# Side-chain preferences of a minibinder against an antibiotic biosynthesis monooxygenase

A proline set within a helix marked the binding site on the target, an antibiotic biosynthesis monooxygenase from Pseudomonadota. Around it lay nonpolar side chains interspersed with charged ones. All structures were models, and each edit's effect on binding was computed rather than measured.

Target sequence: MSKKLYCIAEFAPKAGREQELFELLMSLEPLTLREDGCVRYRVTRQVKHQQAPTLSKFSIVFNEEWASIEAFEEHCKQPYIAEFFKKYVETPETALTDDCNVRVFSDQI

Starting minibinder, 78 residues: MSSYEKEIEELIEELKAEMDYLKDSDISNADMFDAGMEYVDKVVAVGEKAGDKELKADGYFEAALYFGAKLSEKIRAQ

Predicted complex (target, then binder):
Amino acid sequence: MSKKLYCIAEFAPKAGREQELFELLMSLEPLTLREDGCVRYRVTRQVKHQQAPTLSKFSIVFNEEWASIEAFEEHCKQPYIAEFFKKYVETPETALTDDCNVRVFSDQI
Amino acid sequence: MSSYEKEIEELIEELKAEMDYLKDSDISNADMFDAGMEYVDKVVAVGEKAGDKELKADGYFEAALYFGAKLSEKIRAQ
Repeated sequence: MSKKLYCIAEFAPKAGREQELFELLMSLEPLTLREDGCVRYRVTRQVKHQQAPTLSKFSIVFNEEWASIEAFEEHCKQPYIAEFFKKYVETPETALTDDCNVRVFSDQI
Repeated sequence: MSSYEKEIEELIEELKAEMDYLKDSDISNADMFDAGMEYVDKVVAVGEKAGDKELKADGYFEAALYFGAKLSEKIRAQ
């Protein structure tokens, strides 16, 4: 039985580029949701709230759930994902982000 | 502009018009996905025929992002 994997991919947008980055990240959702083992894949924006007073520079977060670690690894190899990261995260001339982190979690011991 | 470049550009313009129309229609999300992928596959095929890896990759990426954006808008509006 493969362990379900939860992933938080967080993005710190360049000043003035948050909406553009959010829309581009949102565009990844339909293709990814059709990938084998994708359970949840939804980009969200940080909300200011009295019960959540600490704000993060990572104002945009992908909330991801994968049926297995293998499914997550296959996702990372998809050409459209790799090209997105290359263009908008890794290449200074076209990047829309100042920082990006990917964190993975399991609720199964 | 090469004839292959023109062909991809025309396919992408057709994709954009079709996705803009379908986004506001009562089409199912699955059928809209299939319609968008038909264009993506045609763009890739033209790039392969051209033997131009950069043209293929750029066309694929542009087509996929546009159709993905429109379908995501429709899904989130539901």

Binder helix 3 made most of the starting contacts. Its Y60 and F61 met the target helix spanning P79 to Y88, while F67, L71, S72 and R76 lay around the target's proline, P30. Helix 2 contributed F33. Each mutant was made from, and compared with, the working design, the best up to that point. Edited positions always refer to the binder.

## The surface around target P30 and L31

G to T at position 68 was inferior by the score. This helix 3 glycine had only grazed target S27 and P30, and the threonine mutant could not be placed reliably. There may have been too little room for a branched side chain where the helices approached each other.

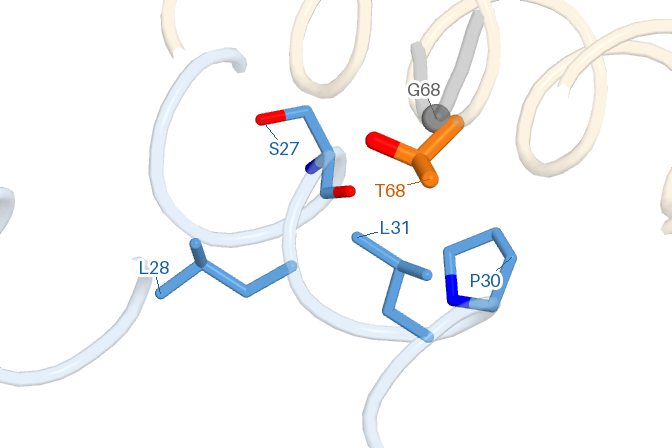
G to T at position 68, overlaid on the earlier pose, with the old residue gray, the new one orange and target S27, L28, P30 and L31 blue. Throughout, dashed lines are the polar contacts of just the one model drawn; a bond that most other predictions lack is treated as absent in the text.

A to G at position 64 also scored as inferior. The alanine, on helix 3, had brushed target L31, and without its methyl group the binding mode became uncertain. Glycine's flexibility may have destabilized the helix.

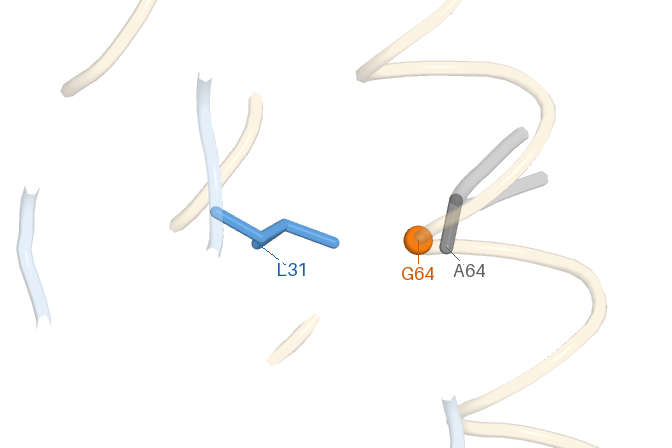
A to G at position 64, beside target L31.

F to Y at position 33 was superior by the score and entered the working design. Phenylalanine had rested against target P30, L31 and R34, whereas tyrosine kept only R34. A hydroxylated ring may suit this polar edge, but the contacts alone did not explain the gain.

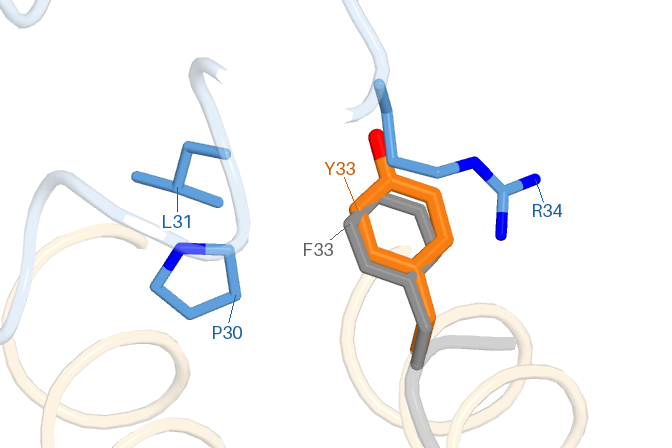
F to Y at position 33, with target P30, L31 and R34.

A mutant combining Y to W at position 33, Y to M at position 60, A to S at position 64 and L to M at position 71 was far inferior by the score. Binder Y33 had packed against target R34, Y60 against P79 and Y80, and L71 against P30, while A64 had grazed L31. No dependable model of the new complex emerged, and the loss could not be assigned to any single edit.

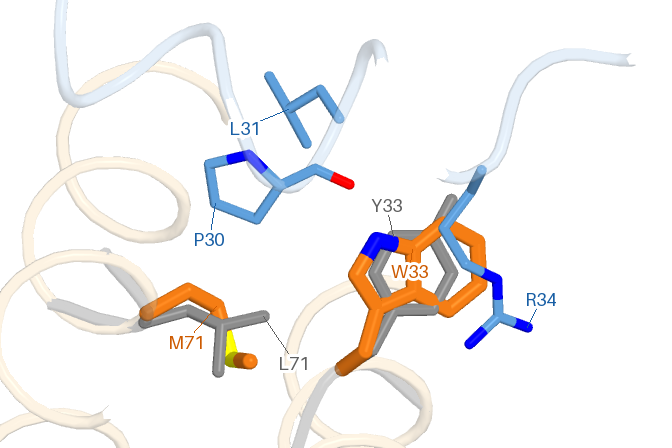
Y to W at position 33 and L to M at position 71, overlaid on the earlier pose near target P30, L31 and R34.

The score rated A to L at position 64 inferior. Leucine turned the light touch on target L31 into packing against L31 and Y80. Binder F61 also reached target K87, and binder S72 formed a hydrogen bond to target E29. Added contacts were thus no guarantee of better predicted binding.

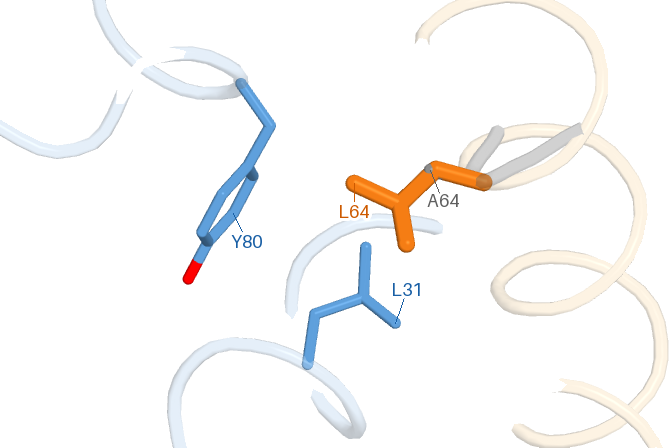
A to L at position 64, with target L31 and Y80.

A to V at position 64 was about level by the score, so alanine stayed. Valine also packed against target L31 and Y80, but its lower helix propensity may have offset the extra burial.

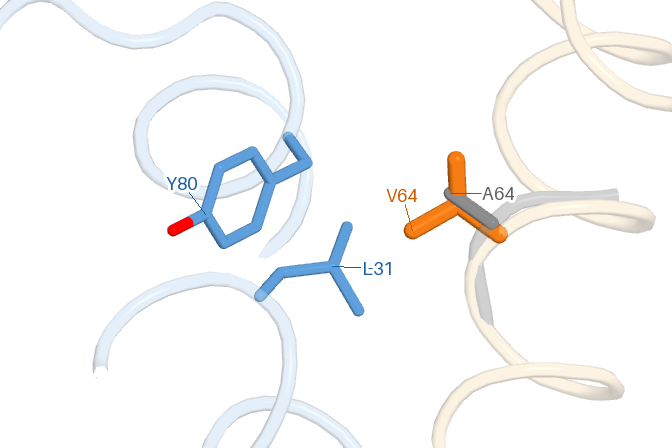
A to V at position 64, with target L31 and Y80.

## The charged rim at target E29, R34 and R42

R to H at position 76 proved inferior by the score. Near the end of helix 3, arginine had packed against target M26 and R42, despite the latter's like charge, and had made a salt bridge with E29 and a hydrogen bond to the V43 backbone. Histidine managed only M26 packing and a hydrogen bond to E29. Binder F61 traded target Y88 for Y80, and binder S72 lost its bond to the target M26 backbone. The shorter, mostly neutral histidine probably lacked the necessary reach and charge.

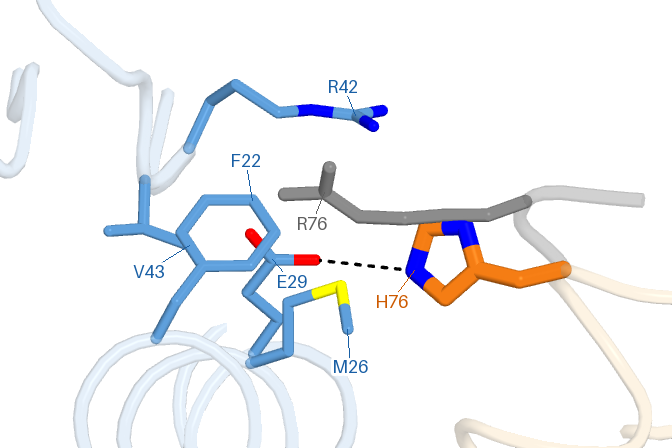
R to H at position 76, among target F22, M26, E29, R42 and V43.

With Y to M at position 33, the score was again inferior. Methionine retained target R34 and added P30, but a flexible chain may lie against arginine less favorably than a flat ring does.

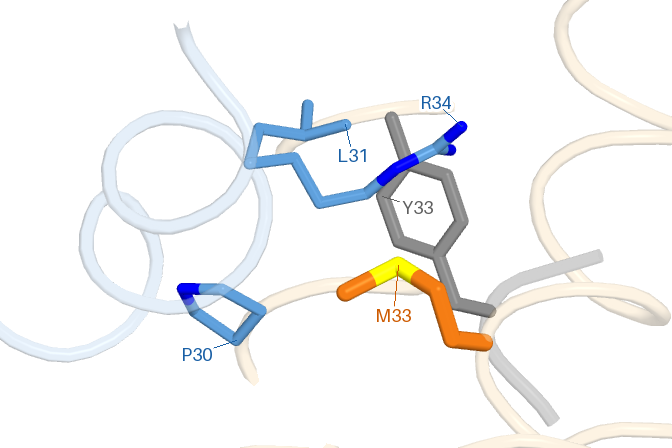
Y to M at position 33, with target P30, L31 and R34.

R to Y at position 76 was far inferior by the score. The mutant had no trustworthy placement on the target. A bulky, neutral ring could not reproduce the salt bridge to target E29 and may have fitted poorly among M26, R42 and V43.

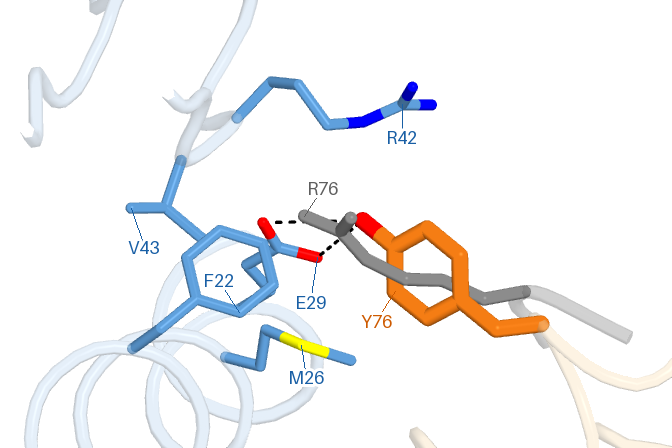
R to Y at position 76, among target F22, M26, E29, R42 and V43.

Y to Q at position 33 gave an inferior score, leaving tyrosine in place. Glutamine still lay against target R34, but contacts shifted elsewhere. Binder F61 and A64 gained target Y80, and binder L65 gained target L24, while F61 lost target Y88 and binder R76 lost its packing on target R42. As with methionine, the result suggested that a ring was the better partner for R34.

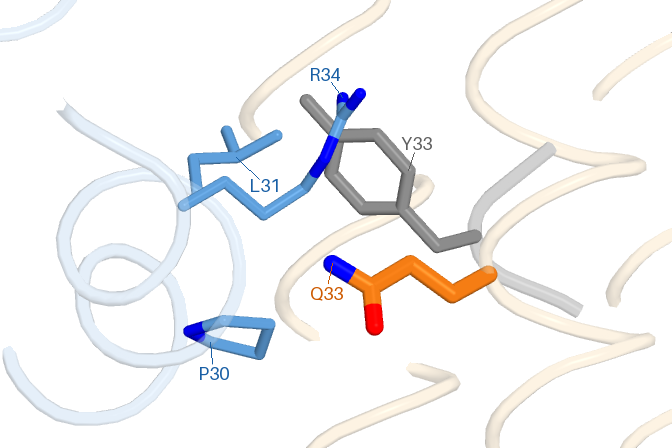
Y to Q at position 33, with target P30, L31 and R34.

## The aromatic patch at target Y80 and F84

F to L at position 61 scored as superior and was carried forward. On helix 3, phenylalanine had contacted target E83, F84 and Y88; leucine kept E83 and F84 and exchanged Y88 for K87. Binder Y60 gained a hydrogen bond to the target Y80 backbone, and binder L65 reached target F84. The smaller side chain may have let its neighbors settle closer.

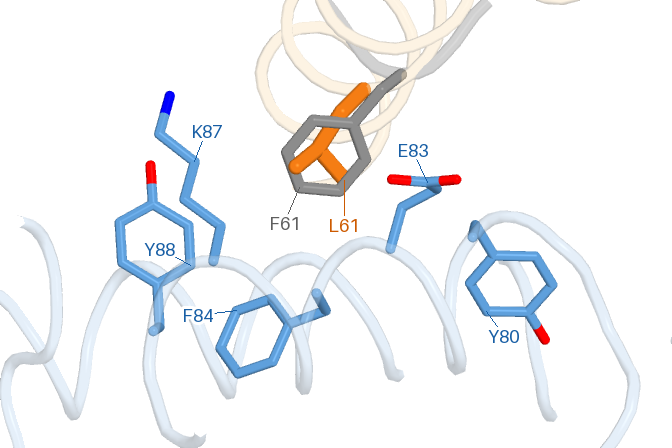
F to L at position 61, with target Y80, E83, F84, K87 and Y88.

By the score, L to Q at position 61 was far inferior. Leucine had packed against target E83, F84 and K87, but the glutamine complex was too uncertain to interpret. A polar amide probably matched poorly with the F84 ring and the aliphatic stems of the charged residues.

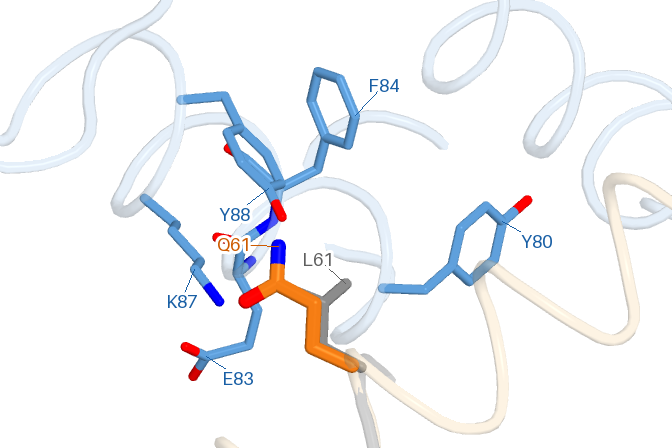
L to Q at position 61, overlaid on the earlier pose near target Y80, E83, F84, K87 and Y88.

A to I at position 64 was superior by the score and was retained. Where alanine had skimmed target L31, isoleucine packed against L31 and Y80, although binder R76 lost its packing on target R42. Leucine and valine had reached the same partners without benefit, which pointed to side-chain shape, though both had been tested before position 61 changed.

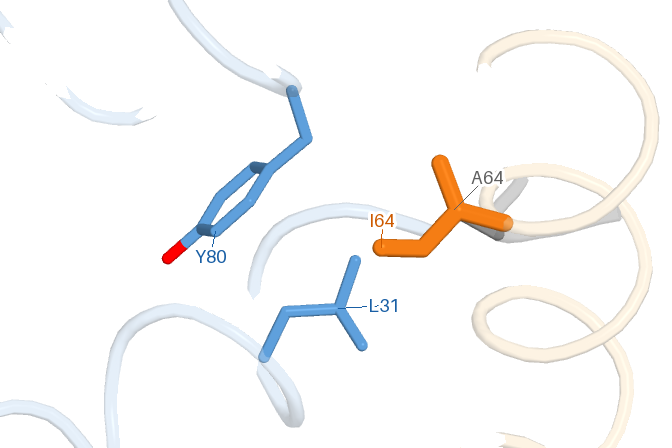
A to I at position 64, with target L31 and Y80.

I to L at position 64 yielded an inferior score. Both isomers packed against target L31 and Y80, so their partners did not distinguish them. With the rest of the binder identical, the comparison suggested that isoleucine's branching fitted this space better.

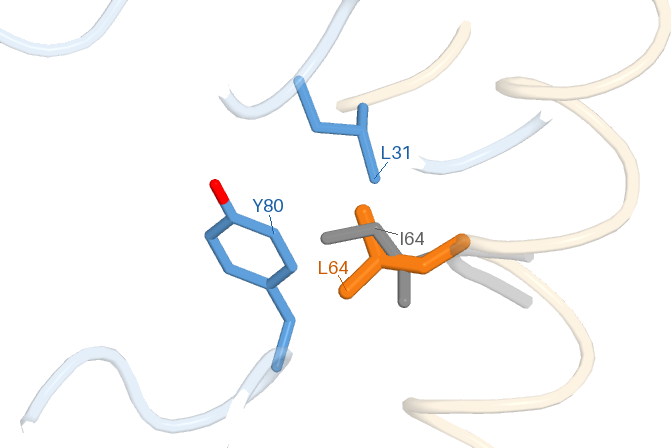
I to L at position 64, with target L31 and Y80.

## Target E23 to R34 and the binder's periphery

A to L at position 69, superior by the score, joined the working design. The helix 3 alanine had scarcely reached target S27, whereas leucine packed against E23, M26 and S27. Binder L65 also gained target S27, and binder S72 packed against target M26 and hydrogen-bonded to E29. The larger side chain plausibly covered surface that alanine had left open.

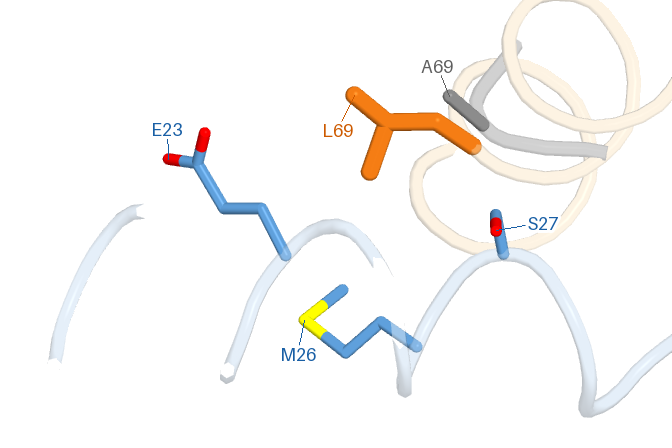
A to L at position 69, with target E23, M26 and S27.

A mutant combining A to D at position 30, Y to F at position 33, F to M at position 67 and S to A at position 72 was superior by the score, and all four edits were kept. On helix 2, D30 replaced a marginal contact with target R34 by a salt bridge, and F33 maintained ring packing on that arginine. On helix 3, M67 only grazed target L31, where phenylalanine had packed. A72 still rested on target M26 and P30 but lacked serine's hydrogen bonds to the M26 backbone and E29. Binder L69 lost target M26 and S27. The salt bridge may have outweighed these losses, but no mutant isolated its effect.

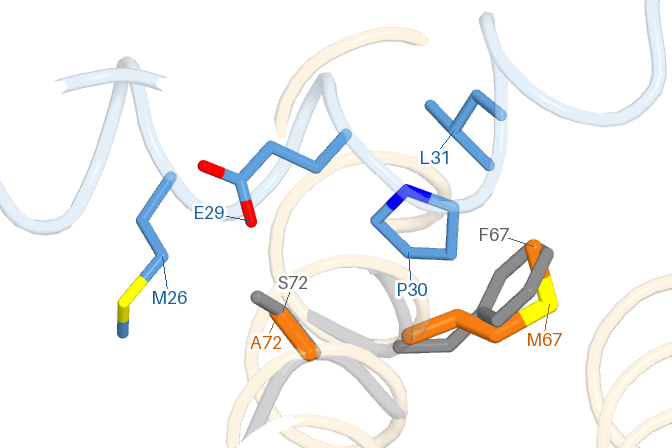
S to A at position 72 and F to M at position 67, with target M26, E29, P30 and L31.

D to N at position 41 was roughly equivalent by the score and was not adopted. Neither side chain made a persistent target contact from this helix 2 position, consistent with the charge mattering little.

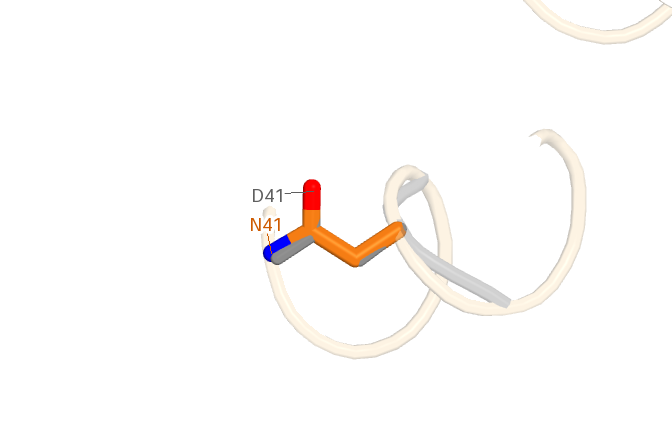
D to N at position 41, with no target residue near enough to be drawn.

## The interface as a whole

The best design was far superior to the start by the score, and its interface was predicted with confidence. It carried D30, L61, I64, M67, L69 and A72, with position 33 returned to phenylalanine.

Best design: MSSYEKEIEELIEELKAEMDYLKDSDISNDDMFDAGMEYVDKVVAVGEKAGDKELKADGYLEAILYMGLKLAEKIRAQ

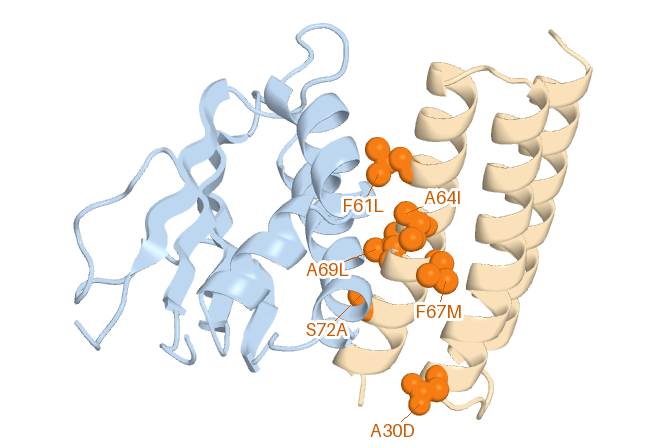
The whole final complex, with the target pale blue, the binder pale orange and side chains that differ from the start as orange spheres.

The predictions favored a largely nonpolar face on binder helix 3. Y60 lay against target P79 and Y80, leucine at position 61 against F84, and isoleucine at position 64 against L31 and Y80. Leucine at position 69 reached target E23, while binder L71 and a small residue at position 72 covered target P30. At the rim, they favored arginine at position 76 for target E29 and the V43 backbone, and phenylalanine or tyrosine at position 33 against target R34. Aspartate at position 30 also paired with R34, though it, M67 and A72 were supported only as part of a group.

The predictions disfavored threonine in place of G68, glutamine at position 61, glycine or leucine at position 64, methionine or glutamine at position 33, and histidine or tyrosine at position 76. Matching local shape and charge was a better guide to predicted binding than accumulating contacts.